# Shaping a minibinder against ribonuclease VapC

The starting design is a 65-residue minibinder that lays two helices against its target, the ribonuclease VapC from Cyanophyceae.

Target sequence: MTYLLDSNVCIRLINNSSRAVTTRLAAQQPEDIYVSTITQLELYYGAYRSAQHSRNLEILQRFFSQFTIISLEPETARVAGRIRAELAAIGKPIGPNDLQIAAIAVANNLILVTHNVREFNRVNGLLLEDWDQEEA

Starting design: QEEEEEEREEDFEFLREIFLELLEKALENNDEESWSRFRFFFFLLEILGFGEEFEEVFEEVLKER

Folding the sequences together gives this model.
């Protein structure tokens, strides 16, 4: 099983703020875990806003080195455009960063790991898991 | 203050259980998959600020074998 972690899941791992997420991650092979450049953008933004820029940047660099980094490629952009149009047509748009993360997951057949299931459930073809929650 | 220290100690015990399970599996199976999973978790522990404690645990386990 190959997974894409959303930004909040990465934060929970770095801060050790969810035992369930940590336990599920411990069961995985590192090469099966992807992190997008969109998540990198969001976490670097947070680091540069913090009082401890250098420390937080070092933590992020070390954290990201353990995962496969994936970006929005030209074909993924086409998938993102389709998803945006579909959600706009039903009047339920998604945030631009979440859109790109969802498109990366869909285009690459990755399971998106997120606690924000309500937002992402609107995306057709997106497989989701919530690691903070036992299987329903 | 004291609640935060108790939470850190409870977190250490929780993480130690996982650490020992992964280490035992890696030592028993001695294959790339098991060692890769163990090293991945060990690196996460360093990020979480438990690096020194778990280096000691690791060394103790190896001495007994």
């Amino acid at each position: 099983m190959t997974y894409l972690l959303d930004s909040n899941v990465c934060i929970r791992l770095i801060n050790n703020s969810s035992r369930a997420v940590t336990t599920r991650l411990a069961a995985q092979q590192p090469e099966d875990i992807y992190v997008s450049t969109i998540t990198q953008l969001e976490l670097y933004y947070g680091a540069y806003r913090s009082a401890q820029h250098s420390r937080n940047l070092e933590i992020l660099q070390r954290f990201f080195s353990q995962f496969t980094i994936i970006s929005l490629e030209p074909e993924t952009a086409r998938v993102a455009g389709r998803i945006r149009a579909e959600l706009a047509a039903i009047g339920k748009p998604i945030g631009p960063n979440d859109l790109q993360i969802a498109a990366i997951a869909v285009a690459n057949n990755l399971i998106l790991v997120t606690h924000n299931v309500r937002e992402f459930n609107r995306v057709n073809g997106l497989l989701l898991e919530d690691w903070d929650q036992e299987e329903a | 203050q004291e609640e935060e220290e108790e939470e850190r100690e409870e977190d250490f015990e929780f993480l130690r259980e996982i650490f020992l399970e992964l280490l035992e599996k890696a030592l028993e199976n001695n294959d790339e998959e098991s060692w890769s999973r163990f090293r991945f978790f060990f690196f996460l522990l360093e990020i979480l600020g438990f690096g020194e404690e778990f280096e000691e645990v690791f060394e103790e386990v190896l001495k007994e074998r």

Binder helix 2 supplies most of the contacts, covering target residues from L25 to P30 and from R62 to F67. Helix 1 adds D11 and F14, beside the target's N16 and R19. Every structure and binding outcome here is computed, and none is measured. Each round mutates the best design so far, called the reference, and is judged against it.

## The hydrophobic faces of the two helices

Round 1. What does I18F+F40D do to binding? Binder I18 grazes target T23 and A26, while F40 rests on target L25, P30, Q66 and F67.

Prediction: It greatly impairs binding, and no reliable pose emerges. Burying a charge in that largely nonpolar patch is a plausible cause, though I18F may contribute.

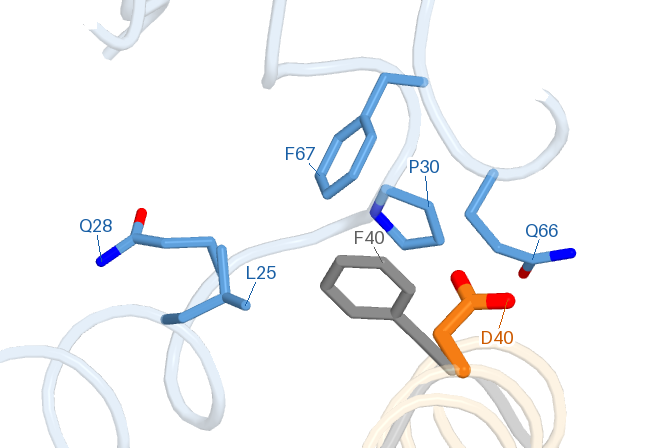
F40D laid onto the reference pose, with the old side chain gray, the new one orange, and target residues including L25, P30 and F67 blue. In every panel, a dashed line is a polar contact in that particular model; the description keeps to bonds found in a majority of the models.

Round 2. True or false: does L44D make this a weaker binder? L44, in helix 2, only brushes target L13, T22 and L25.

Prediction: True, it becomes far weaker, with no dependable placement. Lightly as the leucine touches, its surroundings seem too hydrophobic for a carboxylate.

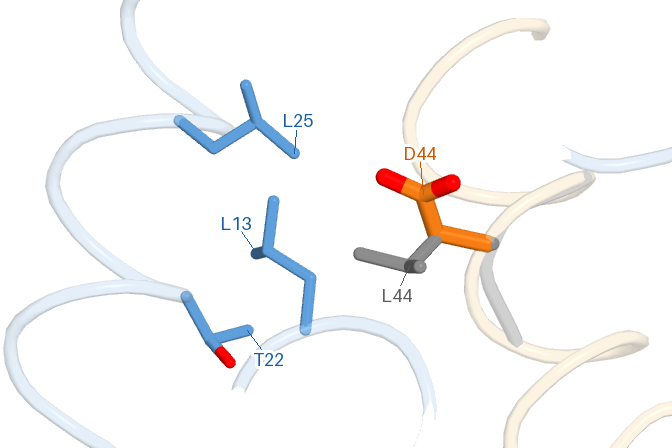
L44D laid onto the reference pose, near target L13, T22 and L25.

Round 3. Could F14L+L15A+L44N+I47F give a tighter hold? Besides L44, this replaces F14, on target R19; L15, grazing target N16 and T22; and I47, on target F63.

Prediction: No, a much looser hold, and the pose is uncertain. A polar residue at 44 is again a suspect, but the four effects cannot be separated.

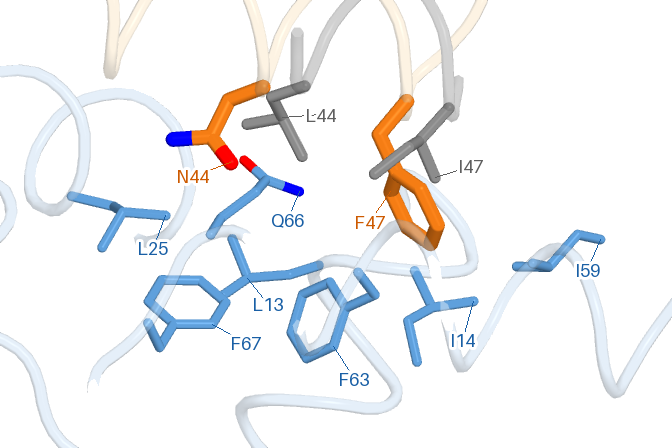
I47F and L44N among target L13, I14, L25 and F63.

Round 4. In which direction does D11P+F40L push binding? Binder D11 hydrogen-bonds to target N16 and forms a salt bridge with target R19, while F40 covers the patch around target P30.

Prediction: Downward, without a trustworthy pose. Proline removes the charge and may disturb helix 1, so leucine at 40 cannot be judged separately.

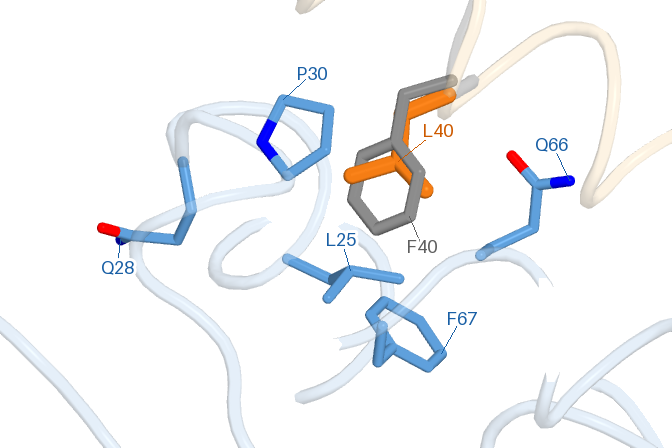
F40L beside target L25, P30 and F67.

Round 5. What happens to binding with L15E+F43M? Binder L15 lies lightly against target N16 and T22, and F43 leans on target R62 and Q66.

Prediction: Binding is badly impaired, and no convincing complex forms. A further negative charge on the acidic helix 1 may be costly, though either mutation could be responsible.

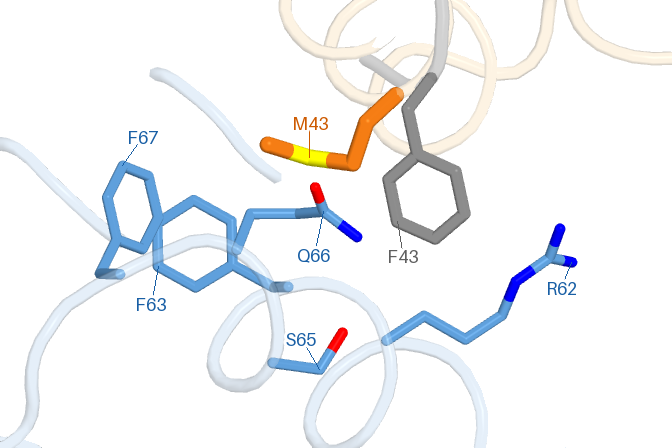
F43M beside target R62, F63 and Q66.

## Around the target's Q28–Q29 loop

Round 6. Is it true that S36A+R37Q weakens the binder? In helix 2, S36 skims target Q29, P30 and E31, and R37 lies across target A26 and A27.

Prediction: False, it becomes stronger, and this is the new reference. Binder A36 settles against target P30, and Q37 hydrogen-bonds to the backbone of target A26 and A27. Alanine favors helices and an amide suits exposed backbone, so either may help.

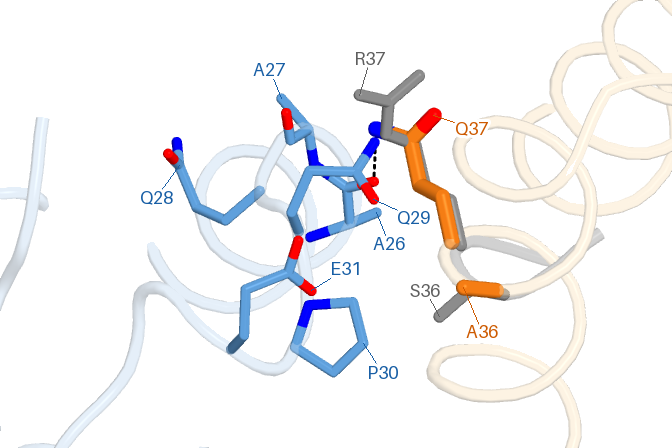
S36A and R37Q along target A26 through E31.

Round 7. Could D11E+E33Q+F40Y+E46R tighten the hold? Binder D11 and E46 form salt bridges with target R19 and R62, respectively. E33 has a backbone hydrogen bond with target Q29, and F40 occupies its nonpolar patch.

Prediction: No, the hold is far looser, with no reliable pose. Repulsion between the new arginine and target R62 is one possible cause among several.

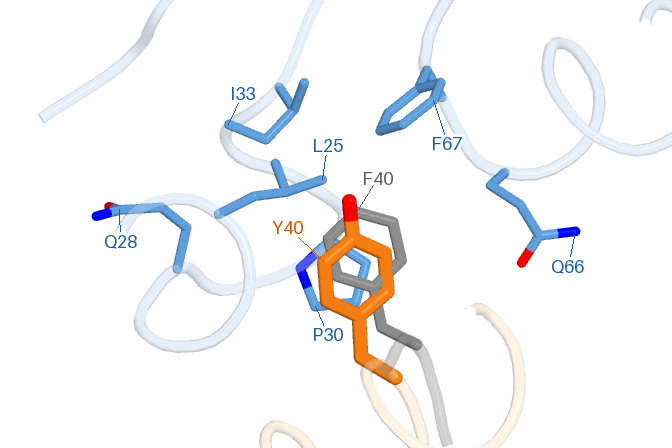
F40Y near target L25, P30, I33 and F67.

## Side chains facing target R19 and L25

Round 8. Which way does F14I push binding? In the reference, binder F14 rests against target R19 and T22.

Prediction: Steeply downward, leaving the placement uncertain. A flat ring probably lies along arginine better than branched isoleucine can, which also fits the loss in round 3, where F14L is present.

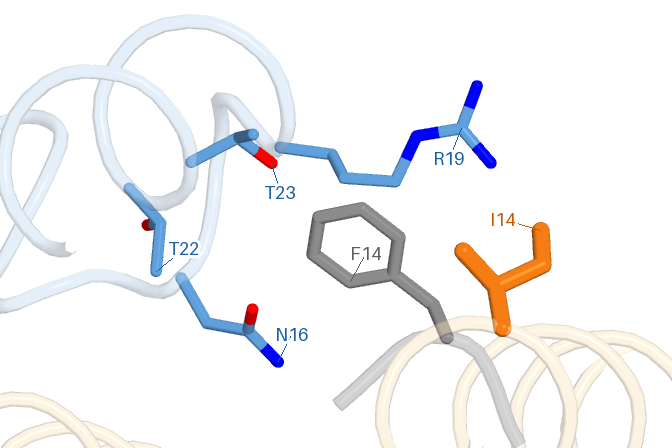
F14I beside target N16, R19, T22 and T23.

Round 9. What does F40M do to binding? The binder's ring touches target L25, P30, Q66 and F67.

Prediction: It greatly enhances binding, and M40 joins the reference. Methionine keeps target L25, P30 and F67 but gives up Q66. Elsewhere, binder L44 now presses on target L13, and binder L48 on target N15. A flexible, unbranched hydrophobe may let the whole helix seat better.

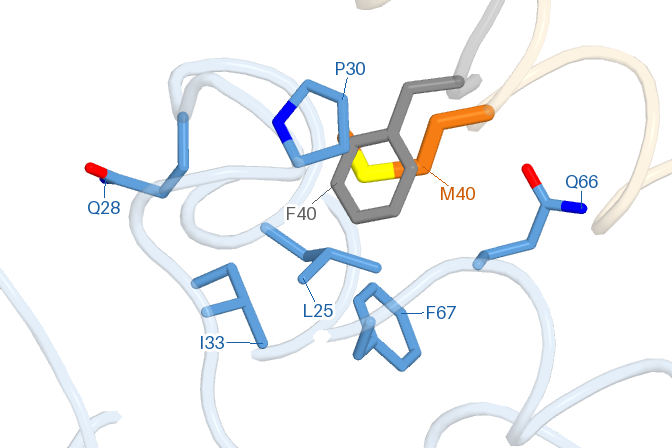
F40M among target L25, P30, Q66 and F67.

Round 10. True or false: does E10D+L15S+Q37T+L48M weaken the binder? E10 has a backbone hydrogen bond with target R19, and L15 grazes target N16 and T22. Q37 bonds to the target backbone at A26 and A27 and touches Q28, while L48 meets target N15 and N16.

Prediction: True, it becomes much weaker. Binder D10 keeps its bond, S15 has no lasting contact, T37 bonds to the backbone of target Q28 instead, and M48 retains only target N16. Binder F41 gains target T22, but the shorter reach at 15 and 37 may outweigh that.

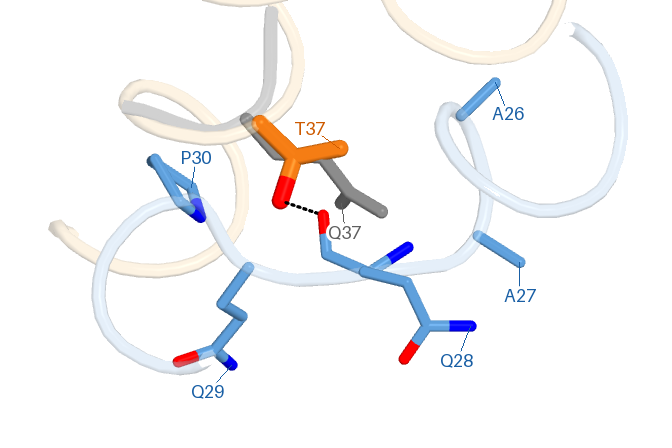
Q37T beside target A26, A27 and Q28.

## The middle of helix 2

Round 11. Could L44V give a tighter hold? Binder L44 now sits against target L13.

Prediction: No, a far looser one. Valine loses target L13 and merely skims L25. Hydrophobicity alone seems insufficient here, and leucine's length and greater helix preference probably matter.

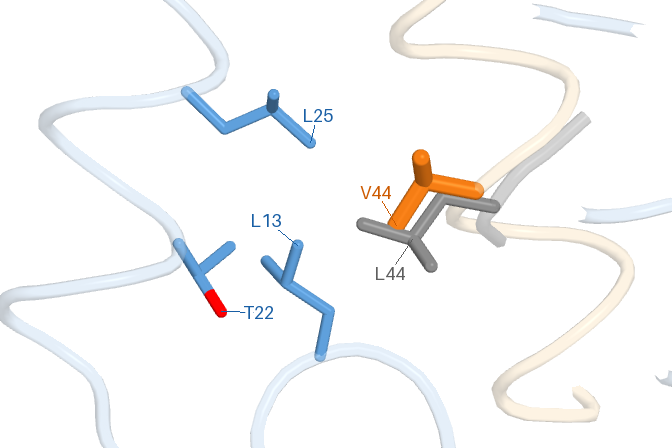
L44V near target L13, T22 and L25.

Round 12. In which direction does F43T move binding? In the reference, binder F43 leans on target Q66.

Prediction: Upward, and T43 is carried forward. Threonine touches the same target residue, so the contacts do not explain the gain. A large ring appears unnecessary here.

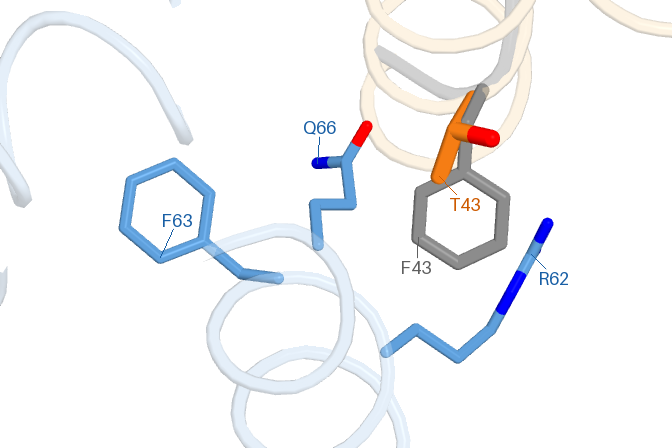
F43T beside target R62, F63 and Q66.

## The polar rim and the patch beside it

Round 13. What does E7K+L15Y+E33K+L48Q do to binding? Binder E7 has no stable contact, L15 brushes target N16 and T22, E33 has its backbone bond with target Q29, and L48 touches target N15 and N16.

Prediction: It enhances binding, and all four mutations enter the reference. K7 only grazes target N16. Y15 hydrogen-bonds to target N16 and lies against N16, R19 and T22. K33 rests on target Q29 and forms a salt bridge with target E31. Q48 touches target N16 and hydrogen-bonds to target T22 and the backbone of L13.

Elsewhere, binder D11 and Q37 gain hydrogen bonds to target N16 and Q29, respectively, and I18 settles on target T23. Binder E10, F14 and Q37 lose their respective links to target R19, T22 and A27. Better polar matching is a likely explanation, though no single mutation can be credited.

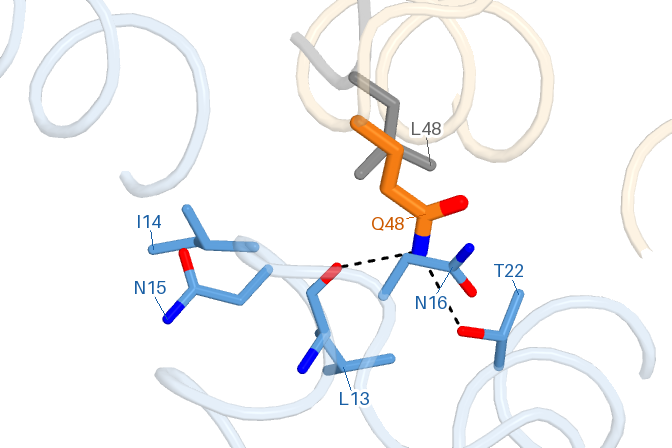
L48Q among target L13, N15, N16 and T22.

Round 14. Is it true that M40S+Q48K makes a weaker binder? M40 covers target L25, P30 and F67, and Q48 engages target L13, N16 and T22.

Prediction: True, it becomes weaker. S40 keeps target P30 and hydrogen-bonds to Q66 but loses L25 and F67, and binder A36 leaves target P30. K48 keeps the glutamine's partners and adds a hydrogen bond to target N16. The new bonds apparently fail to repay the lost hydrophobic packing, although lysine's charge may also cost something.

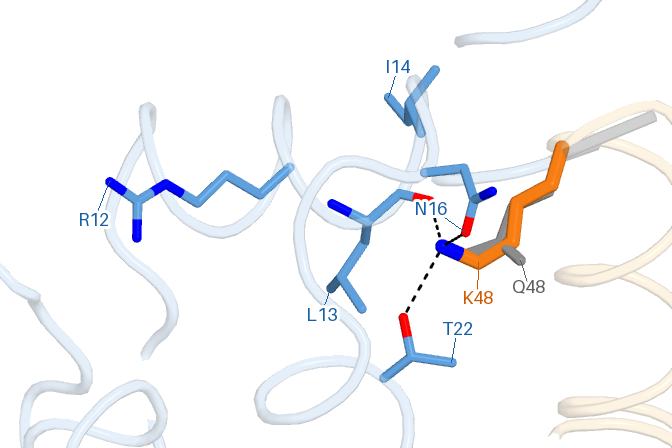
Q48K near target R12, L13, N16 and T22.

Round 15. Could K7H+L22I+M40H+E46Q tighten the hold? Binder K7 and L22 graze target N16 and A26, respectively, M40 fills its nonpolar patch, and E46 pairs with target R62.

Prediction: No, it loosens. H7 brushes target R19 and I22 settles on target A26. H40 trades target L25 for Q66, and Q46 meets target R62 with a hydrogen bond in place of the salt bridge. Polarity at 40 and the lost charge pair are both plausible causes.

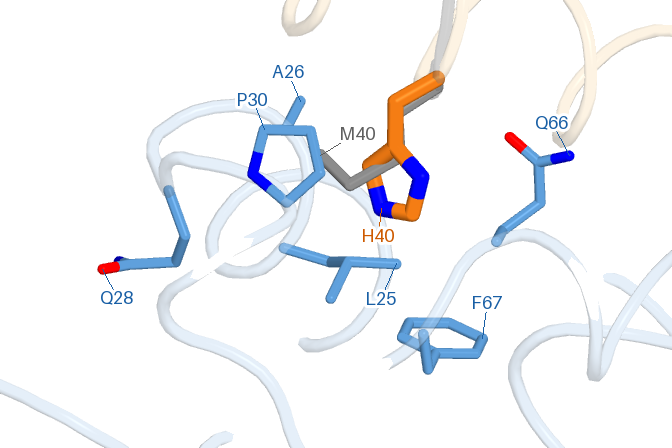
M40H among target L25, P30, Q66 and F67.

Round 16. Which way does L22M push binding? Binder L22, in helix 1, just reaches target A26.

Prediction: Nowhere much; binding stays about the same, and the reference stands. Binder M22 and M40 both rest on target A26, and Q37 regains its bond to the backbone of target A27. These extra contacts seem to add little.

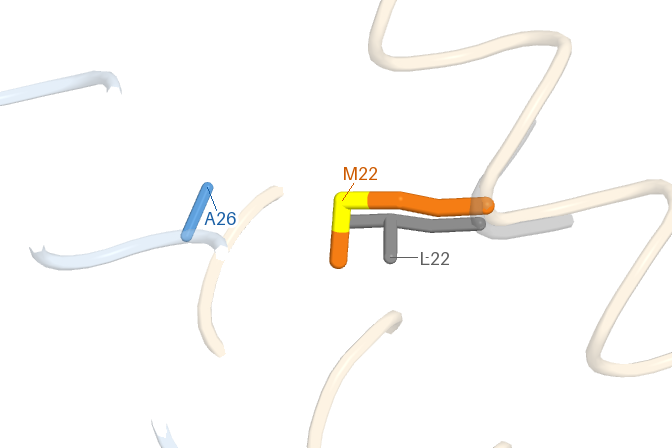
L22M beside target A26.

## The whole interface

The best design is the one from round 13, which is predicted to bind far better than the start and has a confidently modelled interface. It carries E7K+L15Y+E33K+S36A+R37Q+F40M+F43T+L48Q.

Final design: QEEEEEKREEDFEFYREIFLELLEKALENNDEKSWAQFRMFFTLLEIQGFGEEFEEVFEEVLKER

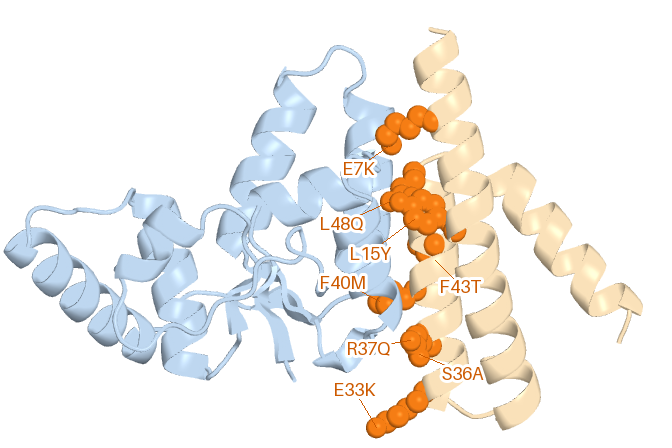
The final complex, with the target pale blue, the binder pale orange, and side chains that differ from the start as orange spheres.

The predictions favor a hydrophobic center of the appropriate shape. Single mutations give the clearest evidence: methionine at binder position 40 against target L25, P30 and F67, leucine at 44 reaching target L13, and phenylalanine at 14 along target R19. At 43, small threonine is preferred to phenylalanine.

Around that center, on evidence from combined mutations, they favor Y15 and Q48 hydrogen-bonding near target N16, small A36 on target P30, and Q37 reaching the target backbone. They also favor complementary charges, with binder D11, K33 and E46 opposite target R19, E31 and R62.

The predictions argue against charging or shortening position 44 and against replacing the ring at 14 with a branched side chain. Less directly, they disfavor polar residues at 40 and broken salt bridges. Added contacts alone do not guarantee stronger predicted binding.